Scientist: The target is the NTR domain of human WAP, Kazal, immunoglobulin, Kunitz and NTR domain-containing protein 2: CRACKPRQKLVTSFCRSDFVILGRVSELTEEPDSGRALVTVDEVLKDEKMGLKFLGQEPLEVTLLHVDWACPCPNVTVSEMPLIIMGEVDGGMAMLRPDSFVGASSARRVRKLREVMHKKTC

The starting nanobody, numbered sequentially: EVQLVESGGGLVQPGGSLRLSCAASGFKIHRSWMSWVRQAPGKGLEWIGRINYGGEANYNPSLKSLVTISRDNSKNTLYLQMNSLRAEDTATYYCARERRIMTLDAPDEFYIDYWGQGTTVTVSS

Folding the sequences together gives this model.
């Protein structure tokens, strides 16, 4: 099983995504060729279509499209590790494709994204 | 559309062996968790075992020595081999597709999203 690729670079993914959150995956349901994740949202970095500021403490349901569970991408696991999750919105639903950015939430990455937000350098 | 069709059931003598087949369509069995479940007349459902994406099987401990689950990916078919059959093995045998649910700090749970129609095995002298 090869590592998930790609991944567009951090900034490109951010600019092209409908939503970007910092969160932790509390539940994952495997379905044939798809999946469903419940994400505890720690912070919303970008939201162009969903009204995530109104979510409160409810977890966000995220649909994983076109997943091969023998070798899943993006590599989403249930854990307390904070993640940067970038995805698309269709029909009011949050969605991830195999090439969606999911990665560890480091201070360096988060700072970079906040700079892009502030400077509007998309 | 998803379809699961069991076959190979029938009458067998005690001590005999039987192989059941489950032909799947509408999805690829090697990309799903698959399972066998049986129901004896007038009894509840009994889980027999499941096979994962990599072809590894896990079994009900009470049946482990009597059954083997396998698959043929090129035929998209799941198998249940049963040996040393006894009268209490008389049941309708179902092929099923499962979803795995993972939750923090808890064992995985499995949920059946499609059932076959079943095939009946009768063990009688």
């Amino acid at each position: 099983c090869r590592a998930c690729k790609p991944r567009q670079k951090l900034v490109t993914s951010f600019c092209r995504s409908d939503f970007v959150i910092l969160g932790r995956v509390s539940e994952l349901t495997e379905e044939p060729d798809s999946g469903r994740a419940l994400v505890t949202v720690d912070e919303v970095l970008k939201d162009e279509k969903m009204g995530l500021k109104f979510l409160g403490q409810e977890p966000l349901e995220v649909t994983l499209l076109h997943v091969d569970w023998a070798c899943p991408c993006p590599n989403v696991t249930v854990s307390e590790m904070p993640l940067i999750i970038m995805g698309e919105v269709d029909g009011g639903m949050a969605m991830l494709r195999p090439d969606s950015f999911v990665g560890a939430s480091s201070a360096r990455r988060v700072r970079k994204l906040r700079e892009v937000m502030h400077k509007k350098t998309c | 559309e998803v379809q699961l069709v069991e076959s190979g059931g029938g009458l067998v003598q005690p001590g005999g062996s039987l192989r059941l087949s489950c032909a799947a369509s509408g999805f690829k069995i090697h990309r799903s968790w698959m399972s066998w479940v049986r129901q004896a007349p007038g009894k509840g459902l009994e889980w027999i075992g499941r096979i994962n994406y990599g072809g590894e099987a896990n079994y009900n401990p009470s049946l482990k020595s009597l059954v083997t689950i396998s698959r043929d990916n090129s035929k998209n078919t799941l198998y249940l081999q049963m040996n040393s059959l006894r009268a209490e093995d008389t049941a309708t045998y179902y092929c099923a597709r499962e979803r795995r649910i993972m939750t923090l700090d808890a064992p995985d749970e499995f949920y059946i999203d499609y059932w076959g129609q079943g095939t009946t095995v009768t063990v009688s002298s």

Colleague: Every structure and binding outcome here comes from prediction, not measurement.

Scientist: Binder R99 forms a salt bridge with target E31, while L104 bonds backbone-to-backbone with target S26 and touches V78, S79 and E80. Could R99->L with L104->P tighten the hold?

Colleague: No, the predicted hold is looser. L99 touches target T29 and E31, and P104 only target V78. Losing the bridge and backbone bond together may be responsible.

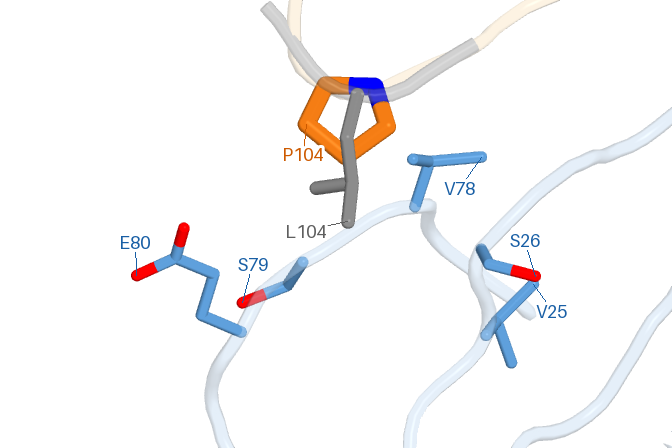
L104->P near target S26 and V78, with old side chains gray, new ones orange and target residues blue. The close-ups each come from a single predicted structure, whose polar contacts are dashed; the text follows the consensus of the predictions, so the two can differ.

Scientist: Binder Y53 hydrogen-bonds to target E30, while M102 and L104 pair with the target backbone at L28 and S26. Do Y53->L, M102->S and L104->R reduce affinity?

Colleague: Yes, predicted affinity falls sharply, and no reliable pose emerges. Smaller side chains at 53 and 102 may sacrifice packing.

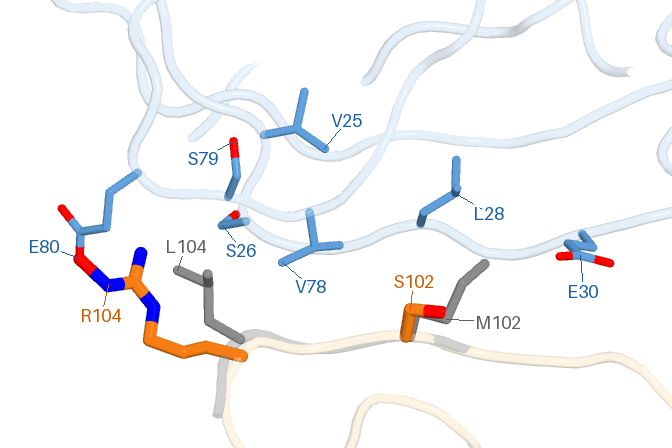
L104->R and M102->S near target S26, L28 and E30.

Scientist: Binder M102 rests against target L28 and E30, and T103 grazes target E27. Is M102->Q with T103->R better, worse or a tie?

Colleague: Better in prediction, so it becomes the baseline. Q102 keeps the backbone bond and hydrogen-bonds to target E30, while R103 forms a salt bridge with target E27. Both plausibly suit this acidic strand.

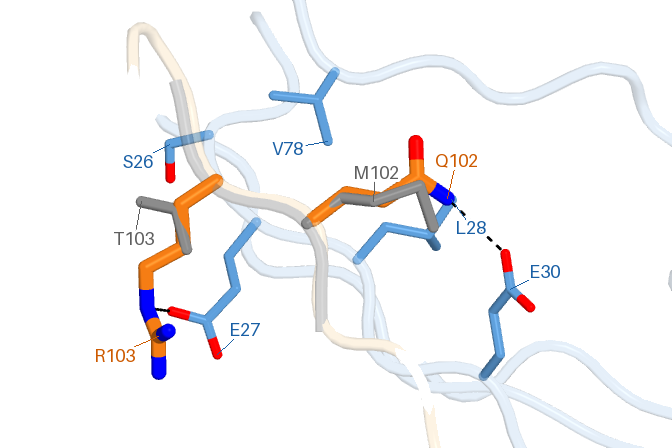
M102->Q and T103->R near target E27, L28 and E30.

Scientist: Could Q102->R, R103->K and L104->M, replacing partners of target E30, E27 and V78, strengthen the grip?

Colleague: No, the modelled grip stays similar. R102 gains a bridge to target E30 while K103 loses the one to target E27, perhaps cancelling out. M104 keeps leucine's contacts.

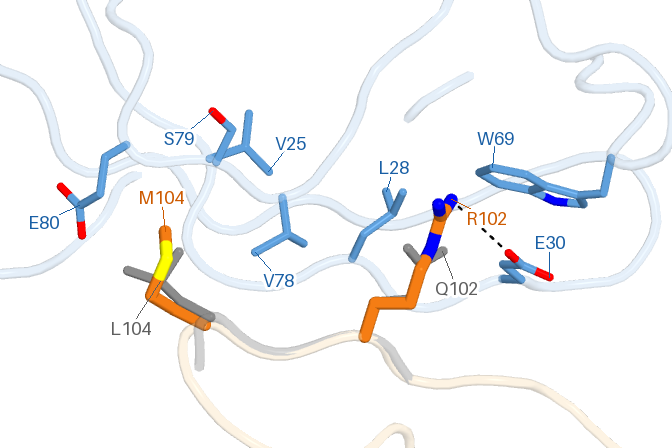
Q102->R and L104->M near target E30 and V78.

Scientist: Binder R97 touches target P32, and R100 and Q102 both bond to target E30. Do R97->Y, R100->N and Q102->H weaken binding?

Colleague: Yes, predicted binding is far weaker, with no dependable placement. Asparagine cannot reproduce R100's salt bridge, which is one possible cause.

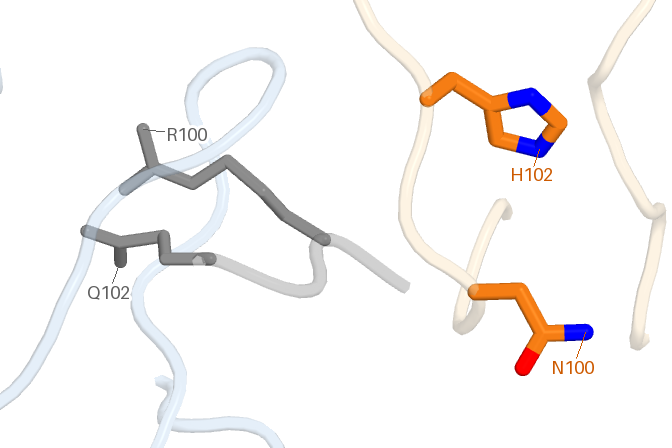
Q102->H and R100->N, with the old binder superimposed on the new pose.

Scientist: Binder W33 grazes target E30, while R99, Q102 and L104 bond to target E31, E30 and S26. How would you tag W33->H, R99->N, Q102->F and L104->R?

Colleague: Far worse in prediction. The pose is too uncertain to read, though removing polar partners from two target glutamates could matter.

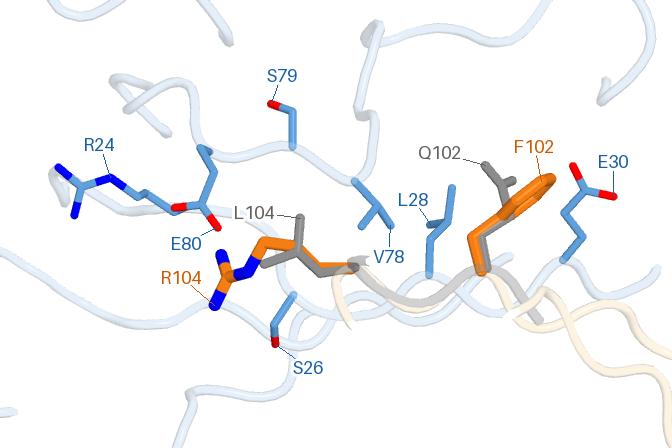
L104->R and Q102->F near target R24, L28 and E30.

Scientist: Binder R31, R99 and R100 form salt bridges with target D33, E31 and E30. Could R31->L, R99->N and R100->F give a tighter hold?

Colleague: No, the expected hold is far looser, without a trustworthy pose. Removing three positive charges probably spoils the match to this acidic patch.

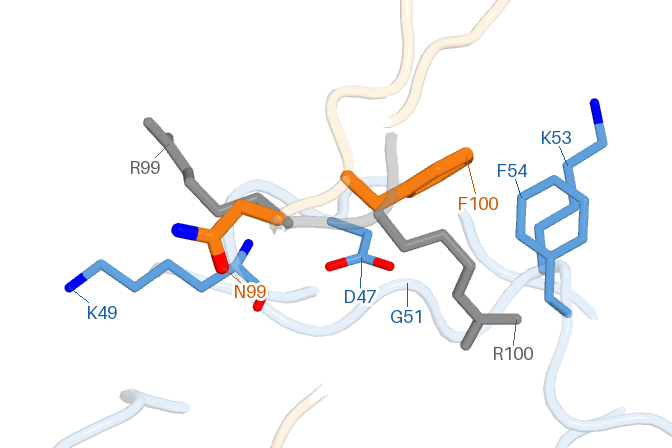
R100->F and R99->N near target D47, K49 and F54, with the old binder superimposed on the new pose.

Scientist: Binder W33 only brushes target E30, and L104 lies against the target's V78–E80 loop. Do W33->Y and L104->K lower affinity?

Colleague: No, computed affinity is about the same. Y33 remains peripheral. K104 bridges to target E80 but approaches target R24, so repulsion may offset attraction.

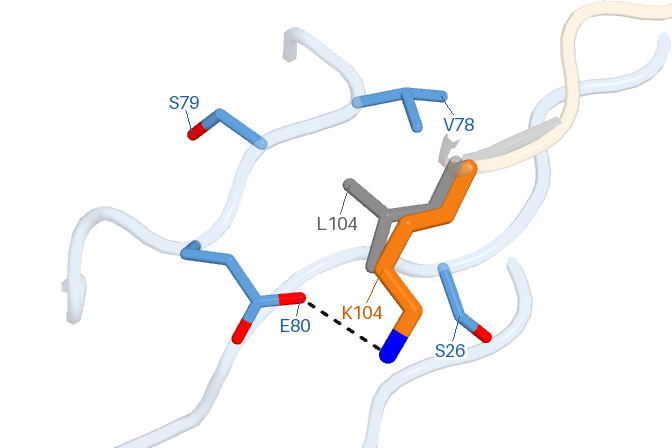
L104->K near target S26 and E80.

Scientist: Binder L104 still bonds to target S26, while D108 has no steady contact. Better, worse or tie for L104->P with D108->A?

Colleague: A predicted tie. Proline lacks the backbone hydrogen for that bond but nestles against target S26 and V78–E80, which may compensate.

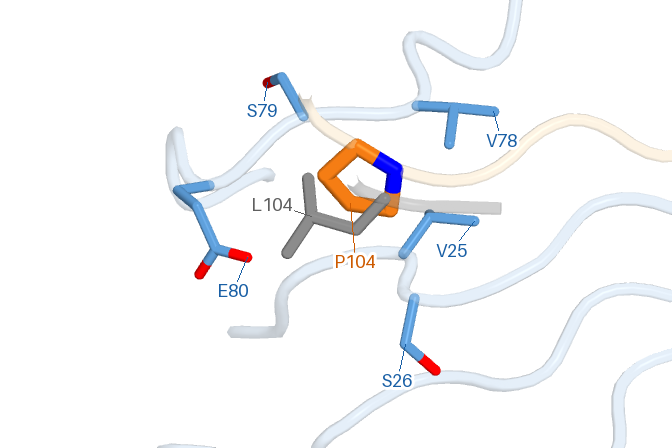
L104->P near target S26, V78, S79 and E80.

Scientist: Binder R31 bridges to target D33, S32 grazes target P32, I101 touches target E27 and T29, and Q102 bonds to target E30. Could R31->L, S32->W, I101->Y and Q102->H tighten the hold?

Colleague: No, the modelled hold is much looser. W32, Y101 and H102 engage target P32, E27 and E30, but L31 disengages and binder R99 loses its bridge. The lost charge pairs probably outweigh the gains.

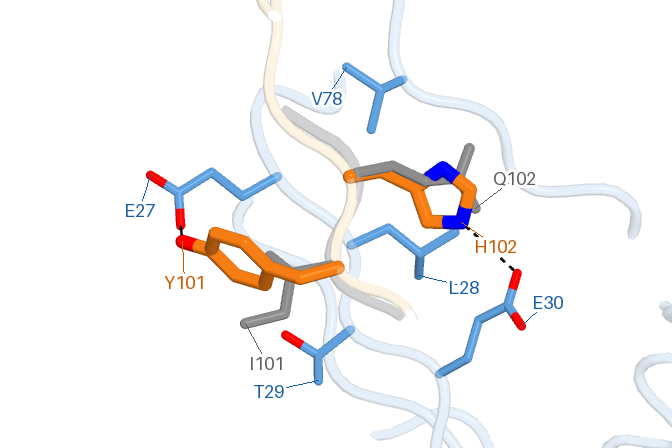
Q102->H and I101->Y near target E27, T29 and E30.

Scientist: Binder Y53 contacts target E30, W69 and A70, and R97 touches target P32. Do Y53->F and R97->G reduce affinity?

Colleague: Yes, predicted affinity drops. F53 retains target W69 and A70 but has no hydroxyl for E30. G97 loses contact and binder R99's bridge disappears, so either replacement could be responsible.

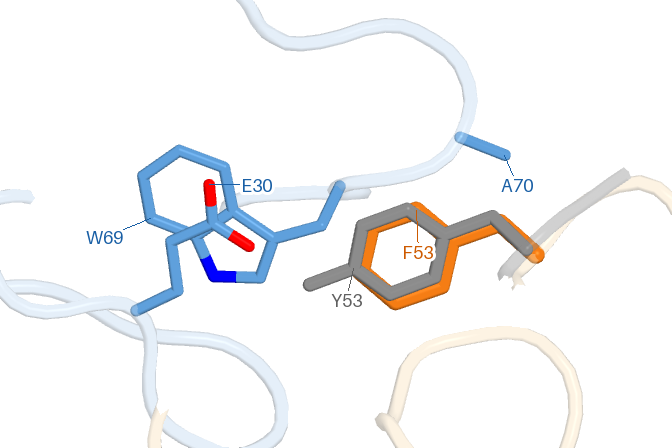
Y53->F near target E30, W69 and A70.

Scientist: Binder R31 contacts target D33, V67 and D68, while Q102 and L104 bond to target E30 and S26. Which tag fits R31->S, Q102->R and L104->P?

Colleague: Better in prediction, making this candidate the baseline. S31 hydrogen-bonds to target D68, R102 bridges to target E30 and touches V78, and P104 covers target S26 and V78–E80. Having arginines at both 102 and 103 may help, though no replacement is isolated.

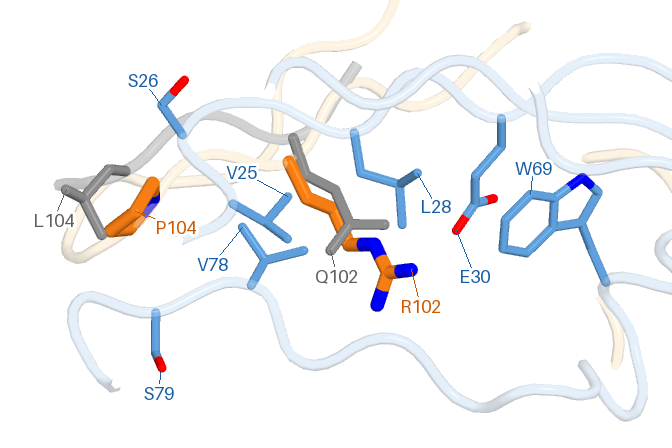
Q102->R and L104->P near target S26, E30 and V78.

Scientist: Binder G54 has no steady contact, while R99 and R102 bridge to target E31 and E30. Could G54->N, R99->L and R102->Q improve the grip?

Colleague: No, the predicted grip is probably looser. N54 grazes target A70, and L99 and Q102 keep their partners without the salt bridges, which may explain it.

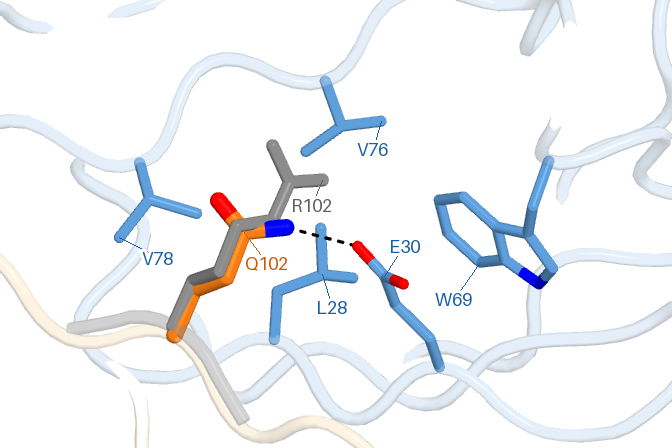
R102->Q near target L28, E30 and V78.

Scientist: Does R102->Q, at that same bridge, reduce affinity when paired with D108->A, which lies outside the contacts?

Colleague: Yes, slightly, in prediction. Q102 hydrogen-bonds to target E30, and binder I101 loses target T29. Since D108->A featured in an earlier tie, arginine's missing charge seems the likelier cause.

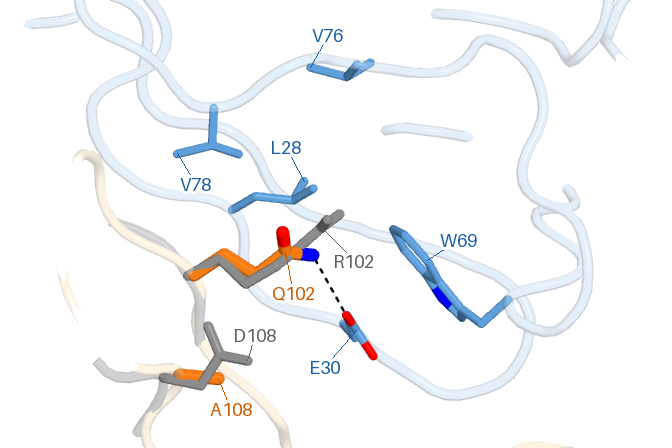
R102->Q and D108->A, with target L28, E30 and V78.

Scientist: Binder G54, E56 and E109 lack steady contacts, and R99 bridges to target E31. Better, worse or tie for G54->N, E56->N, R99->L and E109->T?

Colleague: Far better in prediction, and it becomes the baseline. L99 lies against target T29 and E31, N54 grazes target A70, and N56 and T109 stay unengaged. Binder S31 gains target P32 and D33, as it also does in the previous two candidates. Contacts don't explain the gain, but removing two glutamates may ease repulsion from the acidic site.

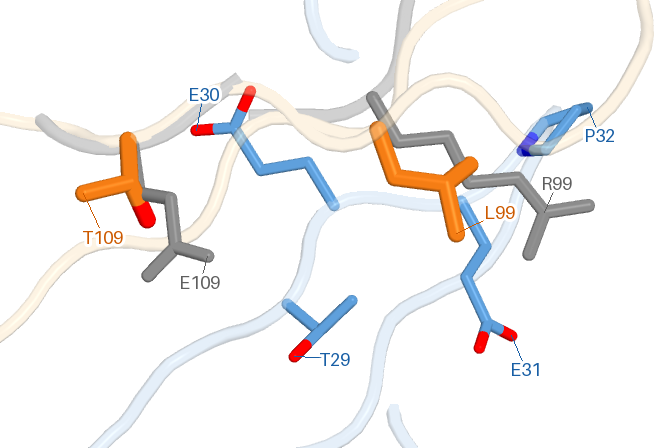
R99->L and E109->T, with target T29 and E31.

Scientist: Binder R102 and R103 bridge to target E30 and E27. Could R102->Y and R103->K tighten the hold?

Colleague: No, the computed hold is far looser, with no credible pose. Tyrosine is uncharged and lysine misses target E27 in an earlier candidate, so both bridges may be lost.

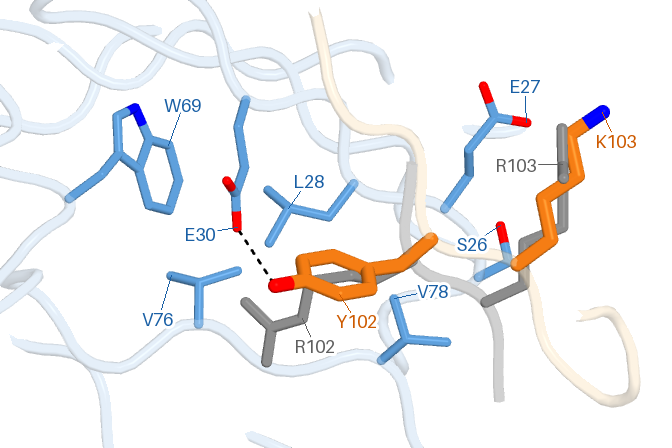
R102->Y and R103->K near target E27 and E30.

Scientist: Binder S32 brushes target P32, and R103 pairs with target E27. Do S32->W and R103->Y reduce affinity?

Colleague: Yes, predicted affinity falls. Y103 touches target E27 without a bridge. W32 leans on target P32 while binder S31 and R97 lose their contacts there, suggesting crowding as well as lost charge.

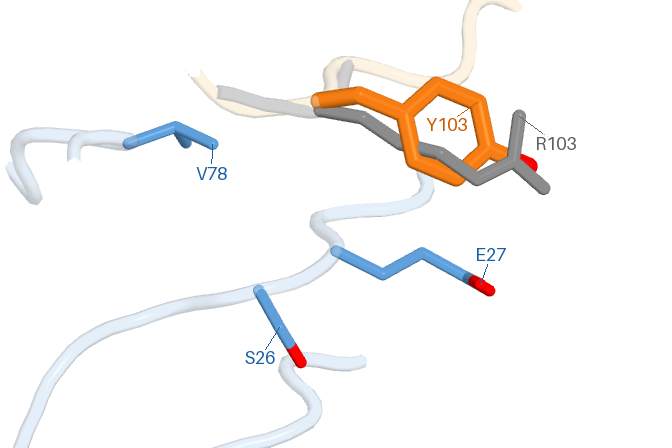
R103->Y near target S26, E27 and V78.

Scientist: Which candidate is best overall?

Colleague: The one carrying R31->S, G54->N, E56->N, R99->L, M102->R, T103->R, L104->P and E109->T, predicted to bind far better than the start: EVQLVESGGGLVQPGGSLRLSCAASGFKIHSSWMSWVRQAPGKGLEWIGRINYNGNANYNPSLKSLVTISRDNSKNTLYLQMNSLRAEDTATYYCARELRIRRPDAPDTFYIDYWGQGTTVTVSS

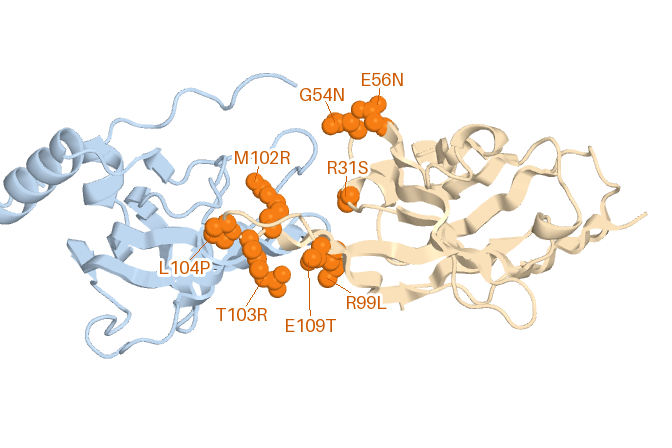
The final complex, target pale blue and binder pale orange, with changed side chains as orange spheres.

Scientist: What does this target want from a binder?

Colleague: The predictions favor a CDR3 loop that pairs backbone-to-backbone with the target's acidic strand at L28 and E30. Binder R100 and R102 supply positive charge to target E30, and R103 to target E27. Binder Y53 adds a hydroxyl for target E30 and a ring against W69 and A70.

Around that core, the binder's small polar S31 bonds to target D33, while R97, L99 and I101 rest against target P32, E31 and E27. Position 104 accepts several side chains, including proline when it covers the target's V78–E80 loop.

The predictions also seem to favor shedding acidic binder residues outside the interface. They disfavor removing the core arginines or putting aromatics at 32 or 102, although these lessons are all inferred from combined replacements.